# Nanobody edits against a Xanthomonadaceae Roadblock/LAMTOR2 domain-containing protein

Target, a Roadblock/LAMTOR2 domain-containing protein from Xanthomonadaceae (possibly one domain of it): MTDPTSVLPNHAMSTGTISADELLHALARMDGAMAQVIRRAGEGCGPECERHLDSSSRGLRALLGPDCADVVVDVNEAARRVLTAADPTAPLLMLTMARQTLAAVVHRQAARATRKVA

Starting nanobody, numbered sequentially like the target: ELQLVESGGGLVQAGGSLTVSCAASGFAFSSYNTGWSRQAPGKERELVAMIFDTGYLLYADTVEGRFTISRDNAKNTLYLQMNSLKPEDTAMYYCVAVSLYRRRGRLEADVYWGQGTQVTVSG

Predicted starting complex, target first:
């Protein structure tokens, strides 16, 4: 159907795509969480912190699927090391690199989703 | 043995330019994610720029558009060209090389640092 996603907008617009917008939104949420991790380097990670990390990673893992789950796990593991390390310098570099890998994966998947819709 | 030696730091006027270099020995830069971190007095280290082993470039927001990282694999040398320098760019600049790998399912990193080169920007 060439009629824009507005004709059957409810389903085709919301579910027929891999949700490039959802992927990018989830990445932005993860990035916001990681900015807070960096601000709180060395301060520890209590139950509220653990819940936030788990929440932000679960959504993105669900959107990326199991083939890409390791990149999200890598970011969260690096984040925990930043929060708990006595010297967070190496963990901060590790977190930055893991975040960059995640961003590349998310952008690739978002581009794939856009091409499928077109 | 792995060694990273920075050079090219110095005193520069605000608005000026400076290039710092990092020569690596004992390993090939192309096998590592390489970059620059900096630490100003009384502040925490900040990752400034990185070239991933894939060639992907990353810059801190505070330097994007002003700094350019590059690598010459034949000379095994990493560069940071700094333009439009500001007093807040004053810091010790460290060359860093990072290898990410998995050991028993866990993400691990080997991180190698140089001794640093001082960049001072007077306003």
């Amino acid at each position: 159907m060439t009629d824009p996603t507005s004709v059957l907008p409810n389903h085709a617009m919301s579910t027929g795509t891999i949700s490039a917008d959802e992927l990018l939104h989830a990445l932005a949420r993860m990035d916001g969480a990681m900015a807070q991790v960096i601000r709180r380097a060395g301060e520890g990670c209590g139950p509220e912190c653990e819940r936030h990390l788990d929440s932000s990673s679960r959504g993105l893992r669900a959107l990326l699927g199991p083939d890409c789950a390791d990149v999200v796990v890598d970011v969260n593991e690096a984040a925990r090391r930043v929060l708990t390390a006595a010297d967070p310098t190496a963990p901060l570099l590790m977190l930055t690199m893991a975040r960059q890998t995640l961003a590349a994966v998310v952008h690739r998947q978002a581009a794939r989703a856009t091409r499928k819709v077109a | 043995e792995l060694q990273l030696v920075e050079s090219g730091g110095g005193l520069v006027q605000a608005g000026g330019s400076l290039t710092v270099s990092c020569a690596a020995s004992g390993f090939a830069f192309s096998s590592y994610n390489t970059g620059w971190s900096r630490q100003a007095p009384g502040k925490e280290r900040e990752l400034v720029a990185m070239i991933f082993d894939t060639g992907y470039l990353l810059y801190a927001d505070t330097v994007e558009g002003r700094f350019t990282i590059s690598r010459d694999n034949a000379k095994n040398t990493l560069y940071l060209q700094m333009n439009s320098l500001k007093p807040e760019d004053t810091a010790m600049y460290y060359c860093v090389a990072v290898s990410l790998y998995r050991r028993r399912g866990r993400l691990e990193a080997d991180v190698y640092w140089g001794q640093g080169t001082q960049v001072t920007v007077s306003g």

All structures and outcomes here were predicted by computation, and none was checked by experiment.

## Trial 1

The binder received glycine in place of Phe52 in CDR2 and threonine in place of Arg102 in CDR3. The parent, here the starting design, could not be placed reliably on the target, so neither old residue had assignable contacts. The pair was computed to be unfavorable. Placement remained uncertain, leaving no contacts to explain the result.

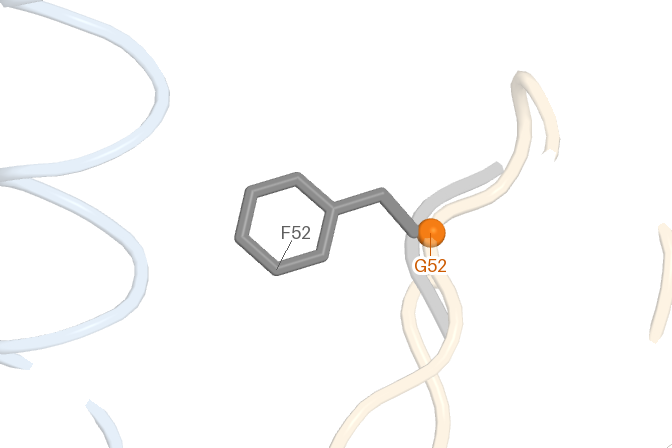
Glycine in place of binder Phe52, with the old binder overlaid on the new pose, the old side chain gray, the new residue orange and no target residue (blue in close-ups) near enough to draw. Each close-up shows one of several predicted models, with close polar atoms joined by dashes; the description keeps to bonds found in a majority of the models.

## Trial 2

Histidine went in place of binder Tyr56 in CDR2, and tyrosine in place of Leu107 in CDR3, both without known partners. Together they were computed to be unfavorable. Again no dependable pose emerged to suggest why.

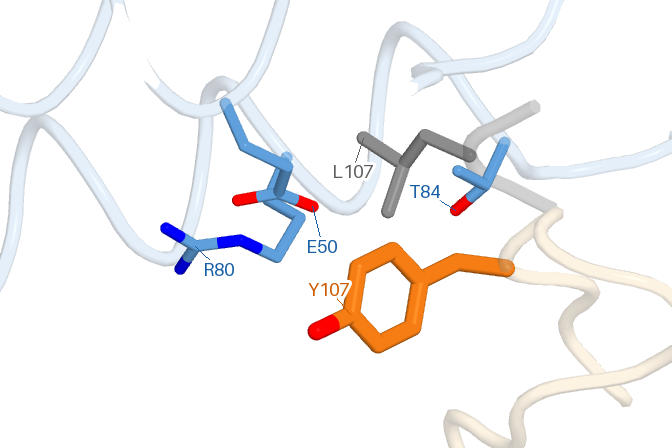
Tyrosine in place of binder Leu107, with target Glu50, Arg80 and Thr84 and the old binder overlaid on the new pose.

## Trial 3

A single edit put arginine in place of binder Val98, a CDR3 residue with no defined contacts. It was computed to be unfavorable. Exchanging a small nonpolar side chain for a long cationic one left the pose unresolved, and the starting design remained the parent.

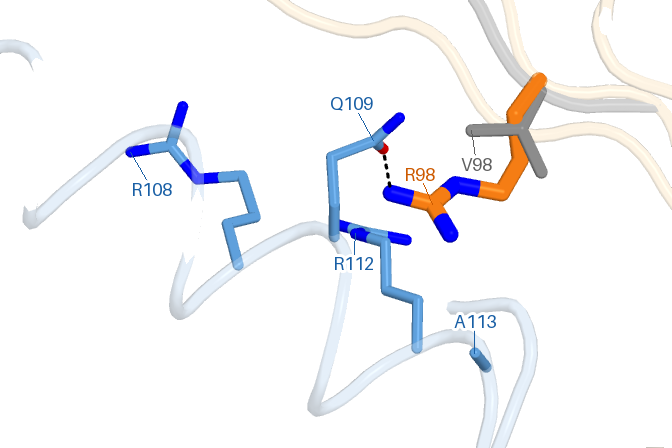
Arginine in place of binder Val98, with target Arg108, Gln109, Arg112 and Ala113 and the old binder overlaid on the new pose.

## Trial 4

The binder took methionine in place of Thr34 in CDR1 and leucine in place of Phe52. Neither old residue had known partners. This combination was computed to be favorable and became the parent.

The binder now adopted a defined pose, with Leu52 against target Leu93 and Met97, while its Met34 made no consistent target contact. Leucine may fit this nonpolar helical surface better than a rigid aromatic ring, and methionine may have acted through the binder's own fold. Their contributions could not be separated.

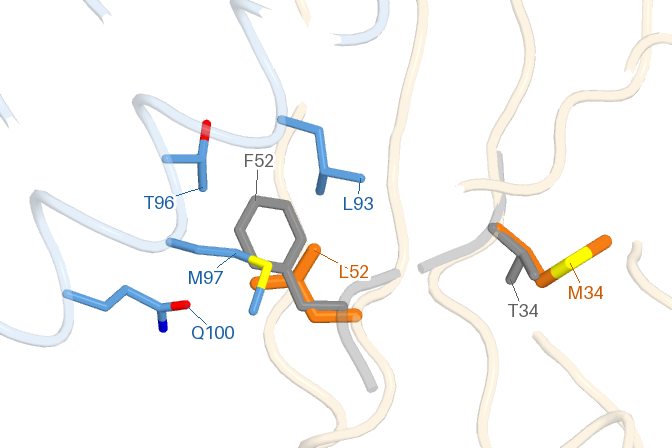
Leucine in place of binder Phe52 and methionine in place of Thr34, with target Leu93, Thr96, Met97 and Gln100 and the old binder overlaid on the new pose.

## Trial 5

In CDR3, glycine went in place of Arg102, which formed a salt bridge with target Asp74, and threonine in place of Val111, which touched target Ala90. The result was computed to be unfavorable, and the pose became uncertain. Losing a charge pair, loosening the loop or bringing a hydroxyl into a nonpolar contact could each have contributed.

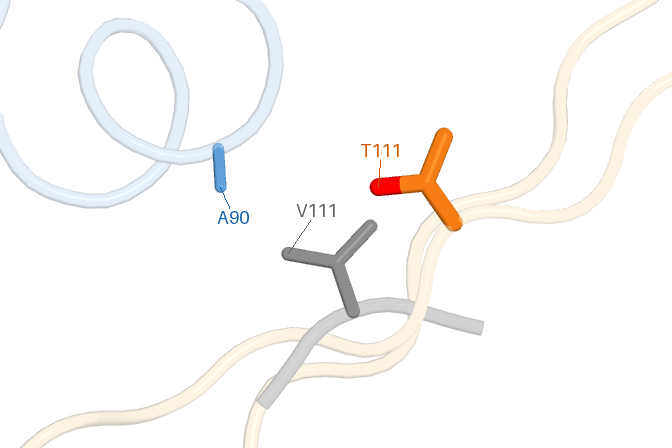
Threonine in place of binder Val111, beside target Ala90.

## Trial 6

Tyrosine was tried in place of binder Arg106 in CDR3. The arginine paired with target Glu77 but also lay near the like charge of target Arg81. The edit was computed to be unfavorable, and the binder could no longer be placed reliably. The salt bridge was probably worth more than any relief from repulsion.

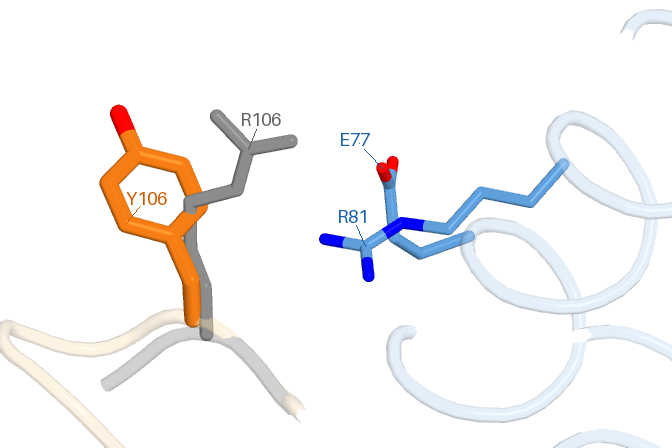
Tyrosine in place of binder Arg106, with target Glu77 and Arg81.

## Trial 7

The edits were methionine in place of Asn33 in CDR1, which rested on target Leu93, and tryptophan in place of Glu108 in CDR3, which formed a salt bridge with target Arg81. They were computed to be strongly unfavorable. No clear pose survived. Trading a complementary charge for a bulky ring was a plausible cause, although the methionine could not be excluded.

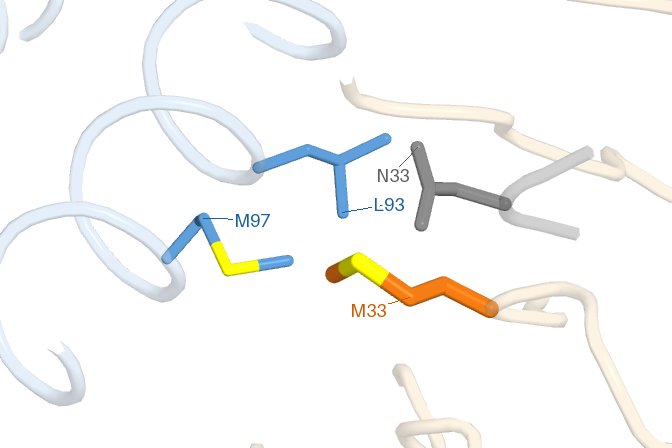
Methionine in place of binder Asn33, with target Leu93 and Met97.

## Trial 8

Leucine went in place of binder Asn33, the neighbor of target Leu93, and isoleucine in place of Leu57, a CDR2 residue with no persistent target contact. Computed to be strongly favorable, both edits were carried forward.

Binder Leu33 touched target Leu93 and Met97, while Ile57 in CDR2 still lacked a steady partner. Binder Met50 gained contacts with target Leu92 and Thr96, and binder Leu52 also reached Thr96. Replacing a polar amide with a hydrocarbon likely improved the fit over this hydrophobic patch, though the isoleucine may have helped position CDR2.

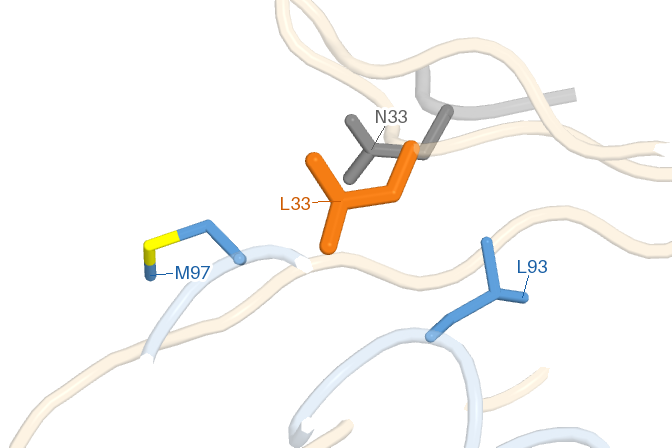
Leucine in place of binder Asn33, with target Leu93 and Met97.

## Trial 9

The binder received histidine in place of Tyr56, which lay against target Thr96 and Gln100, and phenylalanine in place of Val98, which met target Ala90 and Leu93. This pair was computed to be strongly unfavorable, and the pose lost definition. Histidine may have covered less of the helix, or phenylalanine may have disturbed a close fit.

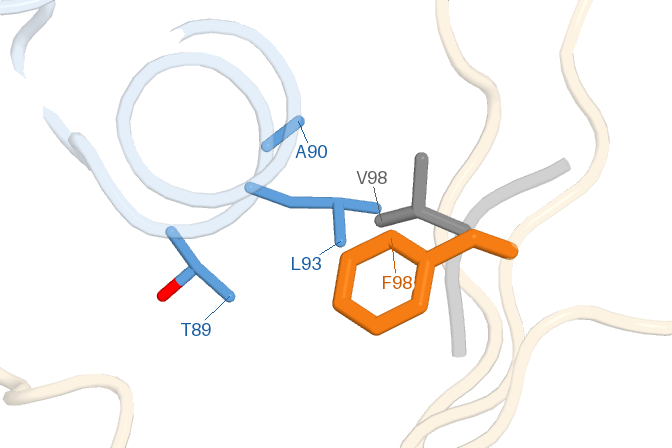
Phenylalanine in place of binder Val98, with target Thr89, Ala90 and Leu93.

## Trial 10

Two aromatics entered CDR3: tyrosine in place of Val96, which touched target Thr89, and phenylalanine in place of Leu100, which touched target Met94 and Met97. The change was computed to be strongly unfavorable. No trustworthy placement remained, perhaps because one or both rings were too large for sites that had held aliphatic side chains.

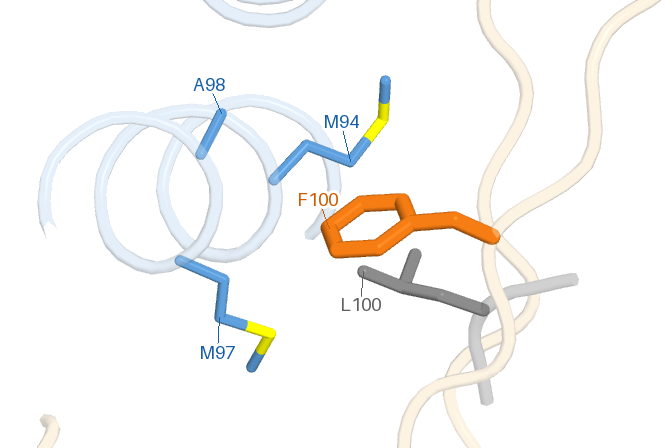
Phenylalanine in place of binder Leu100, with target Met94, Met97 and Ala98.

## Trial 11

Arginine went in place of Met50 in CDR2, which contacted target Leu92, Leu93 and Thr96, and tryptophan in place of binder Val98, next to target Ala90 and Leu93. These edits were computed to be strongly unfavorable and left the pose unresolved. A charge on a largely nonpolar surface and a large ring in a valine's space were both plausible liabilities.

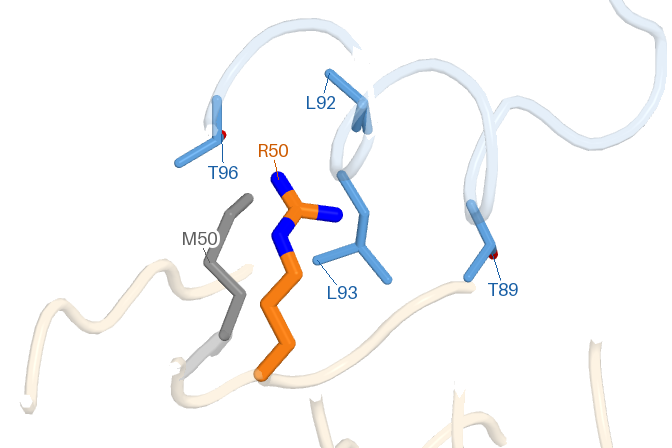
Arginine in place of binder Met50, with target Thr89, Leu92, Leu93 and Thr96.

## Trial 12

Glutamate was tried in place of binder Leu58 in CDR2, which only grazed target Thr96. The edit was computed to be favorable and joined the parent.

Glu58 formed a salt bridge with target Arg99. Elsewhere, binder Leu107 reached target Met97, and binder Met50 lost its contact with target Leu92. This lone edit probably helped by turning an underused hydrophobic position into a charge partner.

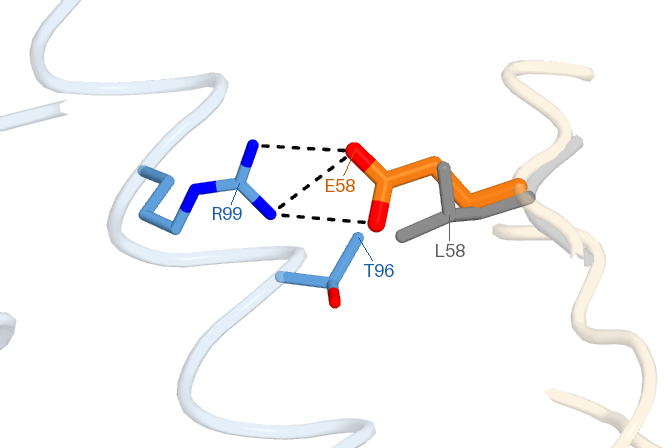
Glutamate in place of binder Leu58, with target Thr96 and Arg99.

## Trial 13

The binder took threonine in place of Met50, which now touched target Leu93 and Thr96, and phenylalanine in place of Val98, still against target Ala90 and Leu93. The outcome was computed to be strongly unfavorable.

A defined pose persisted. Thr50 retained only target Leu93, whereas Phe98 kept both of the valine's partners and added target Thr89. Binder Glu58 gained packing and a hydrogen bond with target Thr96, and binder Ala109 met target Met94, but binder Leu107 lost target Asp74 and Met97. The shorter threonine or a shift in CDR3 around the ring may have outweighed the added contacts.

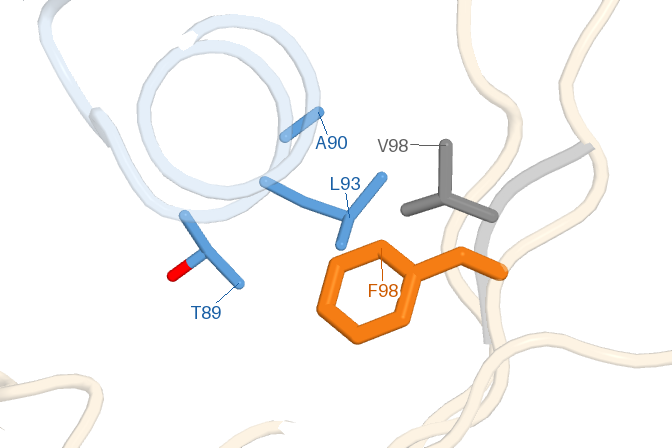
Phenylalanine in place of binder Val98, with target Thr89, Ala90 and Leu93.

## Trial 14

Arginine went in place of Ser31 in CDR1, which had no consistent target contact. The edit was computed to be about neutral, and the parent was kept. Arginine found no lasting partner either, which likely explained the indifference.

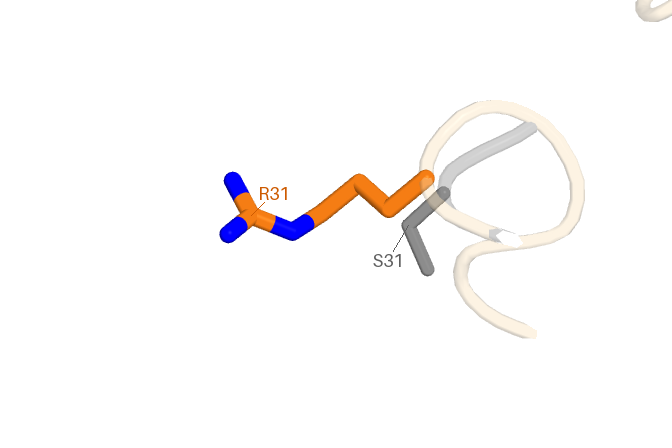
Arginine in place of binder Ser31, with no target residue near enough to draw.

## Trial 15

CDR3 received proline in place of Leu100, which contacted target Met94 and Met97, and threonine in place of Ala109, which only brushed that same Met94. The pair was computed to make little difference and was not retained.

Pro100 kept target Met97, Thr109 settled against target Met94, and the salt bridge between binder Arg45 and target Asp87 disappeared. The threonine may have made up for packing that the proline gave away.

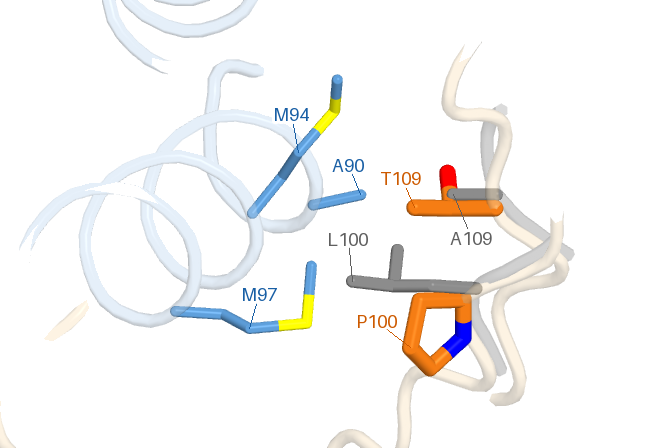
Proline in place of binder Leu100 and threonine in place of Ala109, with target Ala90, Met94 and Met97.

## The best design

The best design came from trial 12 and carried Leu33, Met34, Leu52, Ile57 and Glu58. It was computed to be far more favorable than the start, with a confidently predicted interface.

Final nanobody: ELQLVESGGGLVQAGGSLTVSCAASGFAFSSYLMGWSRQAPGKERELVAMILDTGYIEYADTVEGRFTISRDNAKNTLYLQMNSLKPEDTAMYYCVAVSLYRRRGRLEADVYWGQGTQVTVSG

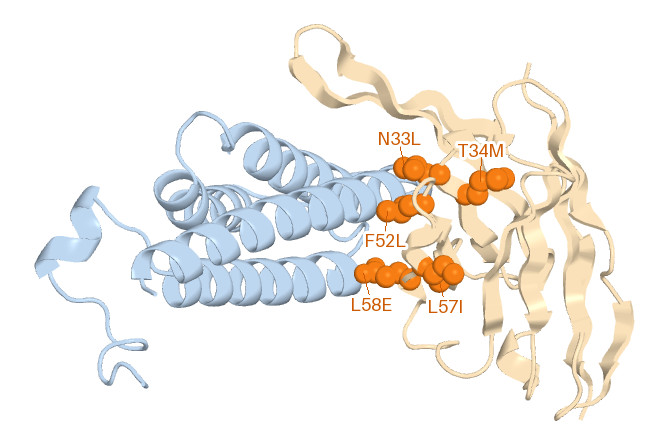
The whole final complex, with the target pale blue, the binder pale orange and side chains that differ from the start as orange spheres.

## What the predictions favored

The predictions favored an aliphatic core over the target helix from Thr89 to Gln100. Binder Leu33, Met50, Leu52, Val98, Leu100 and Leu107 together covered target Leu93, Met94 and Met97. Binder Leu47, Val96, Val111 and Trp113 extended the cover to target Thr89, Ala90 and Leu92, and binder Tyr56 offered a ring and a hydrogen bond to target Gln100.

Around this core, the models favored complementary charges. Binder Arg102 and Arg106 faced target Asp74 and Glu77, and binder Glu108 and Glu58 faced target Arg81 and Arg99. Single edits supported the pairs at binder positions 58 and 106, while the bridge from binder Arg45 appeared more dispensable.

The predictions argued against removing the CDR3 salt bridges, putting aromatics at binder positions 96, 98 or 100, replacing Met50 with arginine or threonine, or replacing Tyr56 with histidine. Most of these warnings came from paired edits, so the blame on any one residue remained an inference.